Engineer: How does an antibody grip a surface that mixes exposed aromatic rings with acidic and small polar side chains? The target is a bacterial Activator of Hsp90 ATPase homologue 1/2-like C-terminal domain-containing protein.

Target: MLLDLEVSSSLEINASKEKVWKGLTDPDIIKDYLYGTNTVTDWKVGSEILFQGEWEGKQYRDKGVILEIIPNELISYSYWSGFSGIEDKPENYSTVTYKIEPVGDDRTKFTWVQKGFASEQNYEHSNSGMEEFLKSIKAVIEK

Starting Fv: VH: QVQLVQSGAEVKKPGSSVKVSCKASGGTFPSSFAHWVRQAPGQGLEWIGRIDLNSGTTNYNQKFKGRATITADKSTSTAYMELSSLRSEDTAVYYCARDYGFMDRFSLYWGQGTLVTVSS VL: QIQLTQSPSSLSASVGDRVTITCSASSSISSIYWYQQKPGKAPKAWIYYTKVLFSGVPSRFSGSGSGTDYTLTISSLQPEDFATYYCQQNDSFPYTFGGGTKVEIK

Predicted starting complex, target first:
């Protein structure tokens, strides 16, 4: 059962919206900021999205379904992890949304929104760490 | 692997202050919180407070209001806890614990503990 | 402040026994943590988010519960499981620990 909480964080990336989009959708680029995670999806509404990797010696296979795609503007997917402490059931899936807004020729505002958390601790960790995580995304995309 | 190494044992007089350090090394995991917890001889665990390592926001157990100050230095990956106006009942092992996590991935590490003895 | 009451405060059991430790919260919480502490040592992270084992924790350990009632279970007690086990809530400040359950092996 998910808590009705939201984490939202934004920053500007010194890149075009197309370069930001590639950084958010290219599995090889995603690995660089997502701790080696292998992202598997065709990025089509209704398709599965898988996040596969290892965290401190434990393998994970997090998953969800693509909910909305607007090229170079928006990605939204449902999300569940076996590390969440709750069962793999439809009502236990959070929603993650990426928003991409050009603010200049080579400047793009990127926003990460996540709604729904399994516990107060899951929420606190995401809320605390999101700004630094977005900075790592920015650093990788700007290379 | 993240390892937390705390400063050495201290003997203090009542009314003085102590500042315990906790240095993290290893690992490239996201930072979340550093907590301070104490354990008096023969007793259980008591949460003192925490610092959000990203925002610098602190939260304290009201029992320690005005006496505990938790800080961090990102450049050295070190958290600190200062406890002032020490009393004999503050004699305890002081532990740091550090959380790392996002999107349900979670790590938690404890330091080895720092004995603080408050005696006349 | 949310109080956590652990039961029993201590127990003795034989190798191979199934051991259950309970942790009751004074009001509803969303999850619980468990720690193992051996004499003279720092606590070790054992279970997070109610039932997820930390790396290196043997599979004979499990966690369960919701709301106010939580349990830690050892399916087949081993000699190395001699320790004190603490539950912790971090739903509201101040974060609090249970009083501990000392497990002794006969």
């Amino acid at each position: 059962m998910l808590l009705d909480l939201e984490v939202s964080s934004s920053l500007e990336i010194n890149a075009s919206k197309e370069k930001v989009w590639k950084g958010l959708t290219d599995p090889d680029i995603i690995k660089d900021y997502l701790y080696g995670t292998n992202t598997v999806t065709d990025w089509k509404v209704g398709s599965e999205i898988l996040f596969q990797g290892e965290w401190e010696g434990k393998q994970y296979r997090d998953k969800g379904v693509i909910l909305e795609i607007i090229p170079n503007e928006l990605i939204s997917y449902s999300y569940w992890s076996g590390f969440s402490g709750i069962e793999d059931k439809p009502e236990n899936y959070s929603t993650v949304t990426y928003k991409i807004e050009p603010v200049g020729d080579d400047r793009t505002k990127f926003t990460w929104v996540q709604k729904g958390f399994a516990s107060e601790q899951n929420y606190e960790h995401s809320n605390s760490g999101m700004e630094e995580f977005l900075k790592s995304i920015k650093a990788v995309i700007e290379k | 692997q993240v390892q937390l190494v705390q400063s050495g044992a201290e003997v203090k007089k009542p009314g003085s202050s102590v500042k315990v350090s906790c240095k993290a090394s290893g690992g490239t995991f996201p930072s979340s919180f550093a907590h301070w917890v104490r354990q008096a001889p023969g007793q259980g665990l008591e949460w003192i407070g925490r610092i959000d390592l990203n925002s610098g926001t602190t939260n304290y157990n009201q029992k320690f209001k005005g006496r505990a100050t938790i800080t961090a230095d990102k450049s050295t990956s070190t958290a600190y806890m200062e406890l002032s106006s020490l009393r004999s009942e503050d004699t305890a092992v002081y532990y740091c614990a550090r959380d790392y996590g996002f999107m349900d991935r979670f790590s938690l590490y404890w330091g080895q503990g720092t004995l603080v003895t408050v005696s006349s | 402040q949310i109080q956590l009451t652990q039961s029993p405060s201590s127990l003795s059991a034989s190798v191979g026994d199934r051991v259950t430790i309970t942790c009751s919260a004074s009001s509803s919480i969303s999850s619980i943590y468990w720690y193992q502490q051996k004499p003279g040592k720092a606590p070790k992270a054992w279970i997070y988010y109610t039932k997820v084992l930390f790396s290196g924790v043997p599979s004979r350990f499990s966690g369960s519960g919701s709301g106010t009632d939580y349990t830690l279970t050892i399916s087949s007690l081993q000699p190395e499981d001699f320790a004190t086990y603490y539950c912790q809530q971090n739903d509201s400040f101040p974060y609090t620990f249970g009083g501990g359950t000392k497990v002794e092996i006969k």

Analyst: It must cover the rings while giving buried polar groups partners to replace water. All structures and outcomes here are computed, not measured. HC and LC mark the antibody's heavy and light chains, each numbered sequentially.

Engineer: What does HC D52N do in CDR-H2?

Analyst: Predicted binding is essentially unchanged, so the start remains the current lead. The amide loses the aspartate's hydrogen bond to target Ser128, but HC Ser32 now bonds to that residue through its side chain, perhaps compensating.

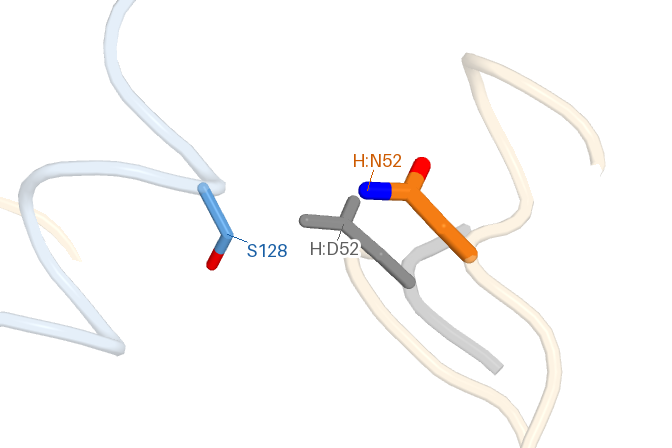
HC D52N beside target Ser128, with the old side chain gray, the new orange and the target blue. Here and below, any dashes link polar atoms that lie close in one sampled model; the discussion ignores those that don't recur across predictions.

Engineer: And HC S32G with F33L, in CDR-H1?

Analyst: The pair is predicted to impair binding. Glycine keeps a backbone bond to target Ser128, but leucine misses target His125, which the phenylalanine covered. Two CDR-H2 hydrogen bonds to target Ser128 also disappear.

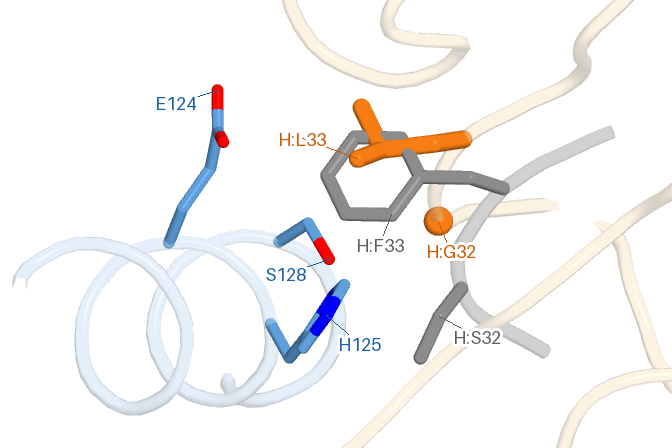
HC F33L and S32G with target Glu124, His125 and Ser128.

Engineer: What about HC G101L and Y109R, in CDR-H3?

Analyst: They are expected to impair binding. Leucine reaches target Asn122 and His125, and arginine turns a hydrogen bond with target Glu56 into a salt bridge. However, LC Ser30 and Tyr33 lose contacts, which may outweigh those gains.

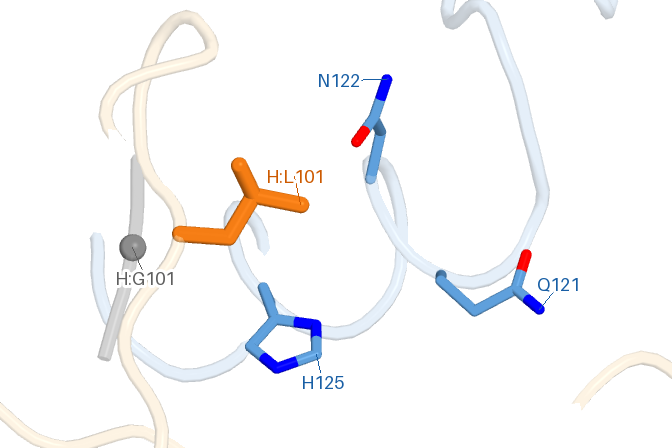
HC G101L with target Gln121, Asn122 and His125.

Engineer: How does LC S30E fare in CDR-L1?

Analyst: Modelled binding holds level, and the mutation is not kept. Like serine, glutamate touches target Ser119 and bonds to the backbone of target Glu120, but it also brings a negative charge near that acid.

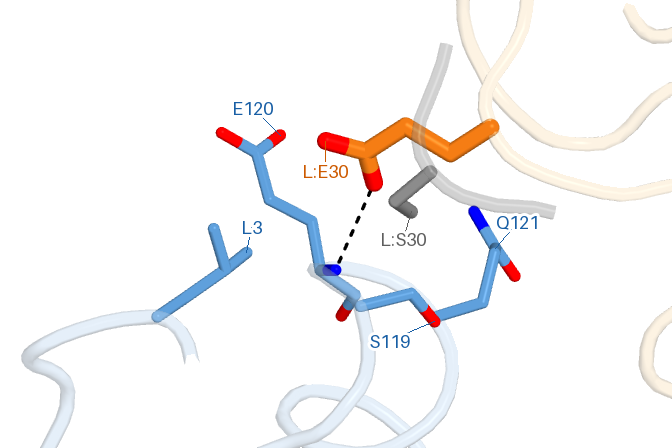
LC S30E with target Leu3, Ser119, Glu120 and Gln121.

Engineer: Suppose HC G101Y accompanies LC Y49W in CDR-L2?

Analyst: Predicted binding is about the same, so the current lead stands. Where glycine only grazed target His125, tyrosine rests against it and hydrogen-bonds to target Ser126, with no evident net benefit. Tryptophan keeps the old ring's contacts with target Ser84, Gln121 and Asn122.

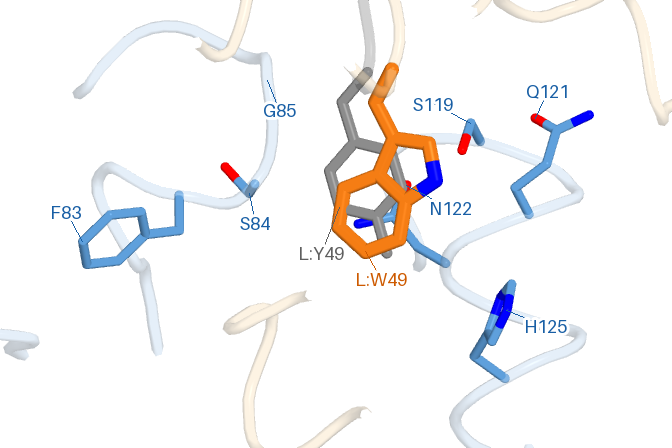
LC Y49W with target Ser84, Gln121 and Asn122.

Engineer: What of HC P30Y, D52L and G101L with LC N90H?

Analyst: This variant is predicted to impair binding severely. The antibody shifts, and none of the new residues holds a stable contact. HC Asp52's bond to target Ser128 and LC Asn90's packing against target Gln121 are gone, though no single mutation can be blamed.

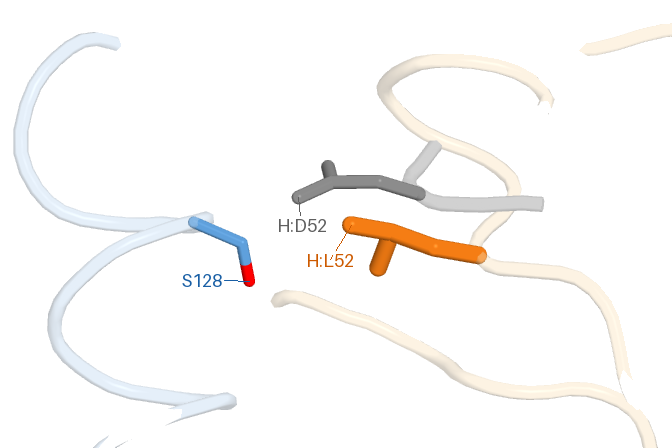
HC D52L beside target Ser128.

Engineer: And HC S32Q with N54F?

Analyst: Together they are predicted to improve binding, and this becomes the current lead. The longer glutamine reaches target His125 and bonds to its backbone. Phenylalanine trades hydrogen bonds at target Ser128 for packing against target Gly129 and Glu132. Fuller coverage of this helix may outweigh the lost salt bridge between HC Lys74 and target Glu132.

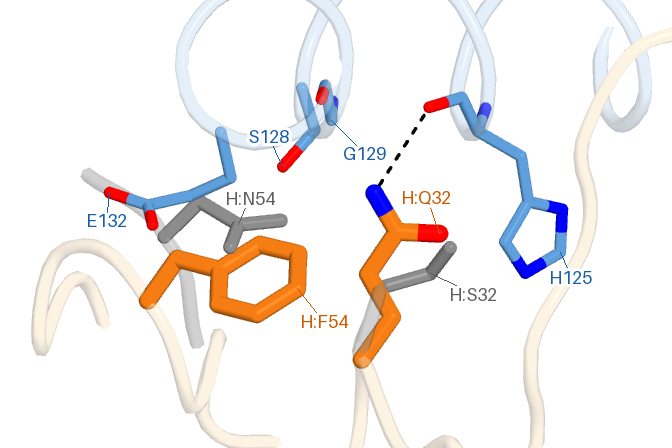
HC N54F and S32Q with target His125, Ser128, Gly129 and Glu132.

Engineer: What does HC G101F do alone?

Analyst: It sharply impairs predicted binding. The ring gains contact with target Asn122 and His125, but hydrogen bonds from HC Arg105 to target Tyr60 and from the HC Phe106 backbone to target Trp55 vanish. Added bulk may displace the loop in this setting.

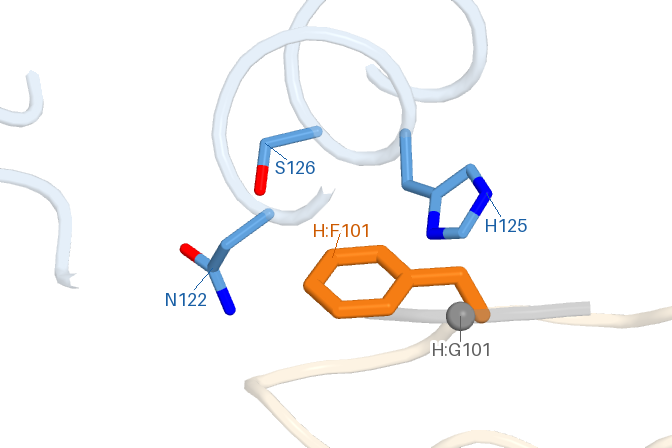
HC G101F with target Asn122, His125 and Ser126.

Engineer: How about HC F106V, in the same loop?

Analyst: Binding is predicted to improve, so valine joins the current lead. It still touches target His125, though the backbone bond to target Trp55 goes, and HC Phe29 now meets target Tyr35 and Trp55. A smaller side chain may let neighbouring loops settle better.

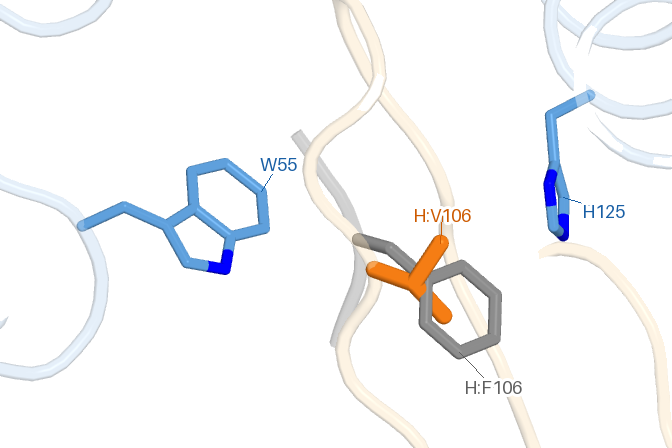
HC F106V with target Trp55 and His125.

Engineer: What follows from HC F54W and Y100G with LC Y48D and Y49D?

Analyst: A large impairment of binding is predicted, with no reliable placement of the antibody. In the current lead, HC Tyr100 bonds to target Tyr35, and LC Tyr49 lies against target Ser84, Gln121 and Asn122. Removing those rings while adding acids near an acidic target is plausibly costly.

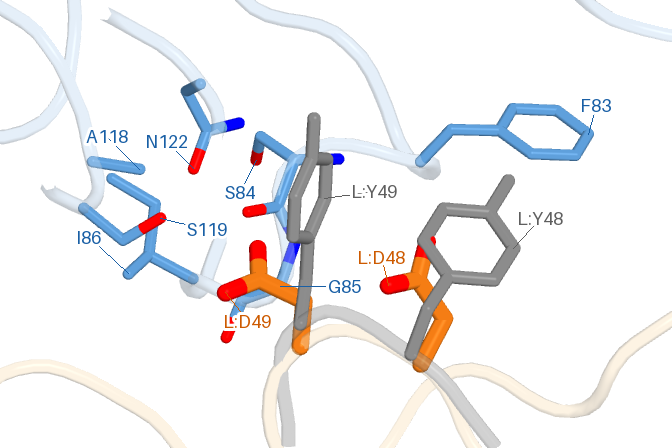
LC Y49D and Y48D overlaid on the earlier pose, near target Phe83, Ser84 and Asn122.

Engineer: And HC F29L, F33H, R105S and S107T?

Analyst: These are expected to impair binding greatly. The pose is too uncertain to assign new contacts. Serine presumably cannot replace HC Arg105, which stretches across target Trp55, Tyr60 and Phe83 and pairs with target Asp62, but the other mutations may contribute.

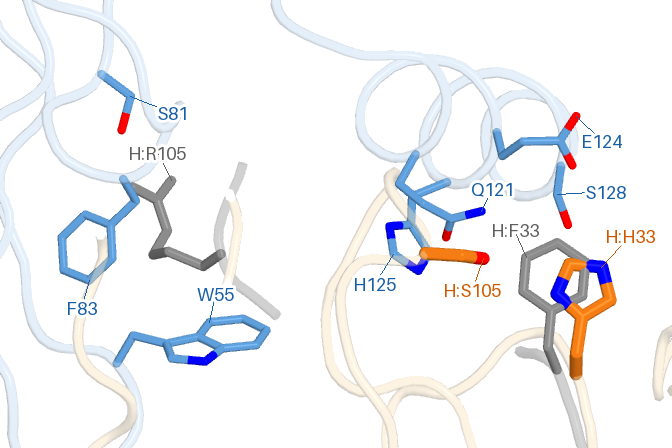
HC R105S and F33H overlaid on the earlier pose, near target Trp55, Phe83, His125 and Ser128.

Engineer: What about HC F29Y, P30I, F54N and G101F?

Analyst: The combination is predicted to improve binding, and all four enter the current lead. Tyrosine retains the contacts with target Tyr35 and Trp55. Isoleucine reaches target Glu132 and Phe133, whereas proline only brushed target Tyr35. The restored asparagine exchanges ring packing for hydrogen bonds to target Ser128.

HC Phe101 now lies against target His125 and Ser126. Since that mutation fared badly alone, its effect seems to depend on its surroundings. HC Val106 might make room, but no variant isolates this.

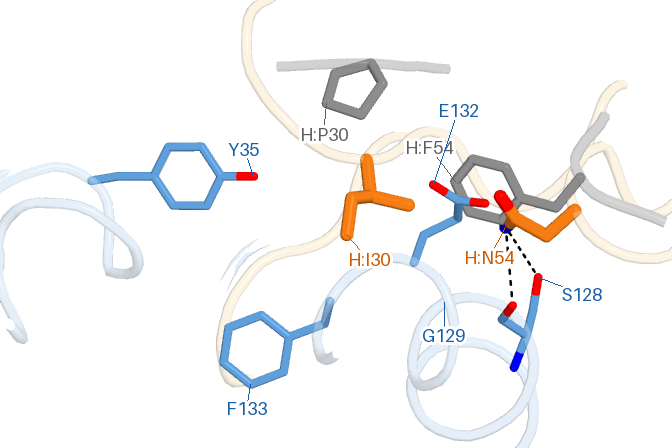
HC F54N and P30I with target Tyr35, Ser128, Gly129, Glu132 and Phe133.

Engineer: How does HC R105Y with LC N90V fare?

Analyst: Predicted binding is heavily impaired, and no dependable pose emerges. Tyrosine could suit aromatic neighbours but cannot form arginine's salt bridge with target Asp62. Valine also removes an amide beside target Gln121, so the cause remains unresolved.

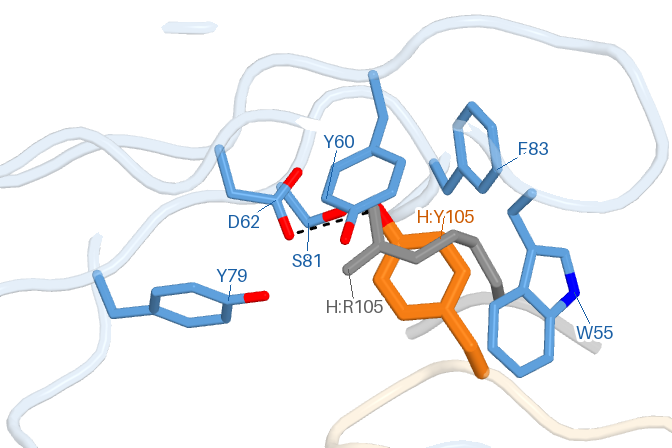
HC R105Y with target Trp55, Tyr60, Asp62 and Phe83.

Engineer: And HC Y29F, D104G and S107Y with LC Y49T?

Analyst: They are predicted to impair binding strongly, leaving the antibody's position uncertain. The mutations replace hydrogen-bond partners: HC Asp104 for target Asn122, HC Ser107 for target Glu56, and LC Tyr49 for target His125. Disturbing these together may explain the result.

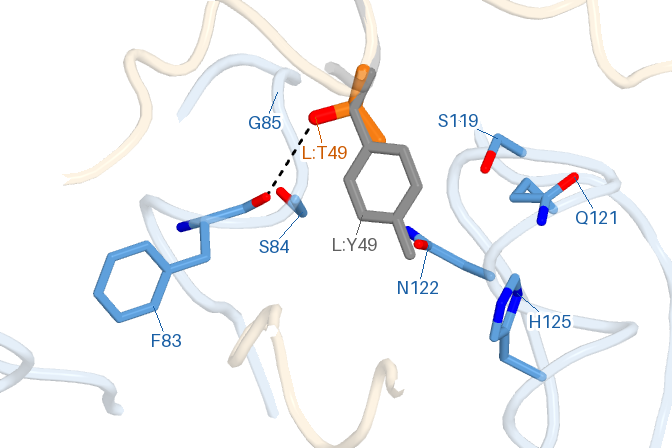
LC Y49T with target Ser84, Gln121, Asn122 and His125.

Engineer: Which design ranks highest overall?

Analyst: The one carrying HC F29Y, P30I, S32Q, G101F and F106V, which is predicted to bind far better than the start.

Its sequence: VH: QVQLVQSGAEVKKPGSSVKVSCKASGGTYISQFAHWVRQAPGQGLEWIGRIDLNSGTTNYNQKFKGRATITADKSTSTAYMELSSLRSEDTAVYYCARDYFFMDRVSLYWGQGTLVTVSS VL: QIQLTQSPSSLSASVGDRVTITCSASSSISSIYWYQQKPGKAPKAWIYYTKVLFSGVPSRFSGSGSGTDYTLTISSLQPEDFATYYCQQNDSFPYTFGGGTKVEIK

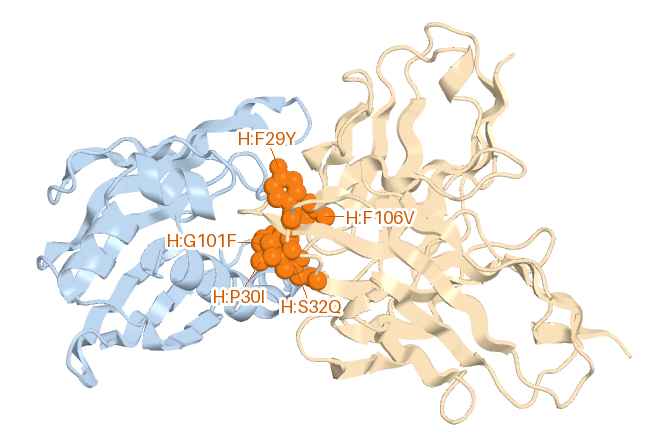
The whole complex, with the target pale blue, the antibody pale orange and side chains differing from the start as orange spheres.

Engineer: What does this target want from a binder?

Analyst: The predictions favor a CDR-H3 that combines packing with polar pairing. HC Phe102 and Met103 supply hydrophobic bulk around target Leu34, HC Arg105 spans aromatic rings to target Asp62, and HC Asp104 and Ser107 provide short hydrogen-bonding groups. LC 49 suits an aromatic ring.

Along the target helix, they favor HC Gln32, aromatic HC Phe33 and compact HC Val106 around target His125. The best design adds HC Tyr29, Ile30 and Phe101 for packing, with polar HC Asn54 at target Ser128, though these are supported only as a group.

They argue against combining phenylalanines at HC 101 and 106 and, less certainly because mutations came together, against replacing HC Arg105 or putting small or acidic residues at LC 49. Extra packing appears worthwhile only when the surrounding loops can accommodate it.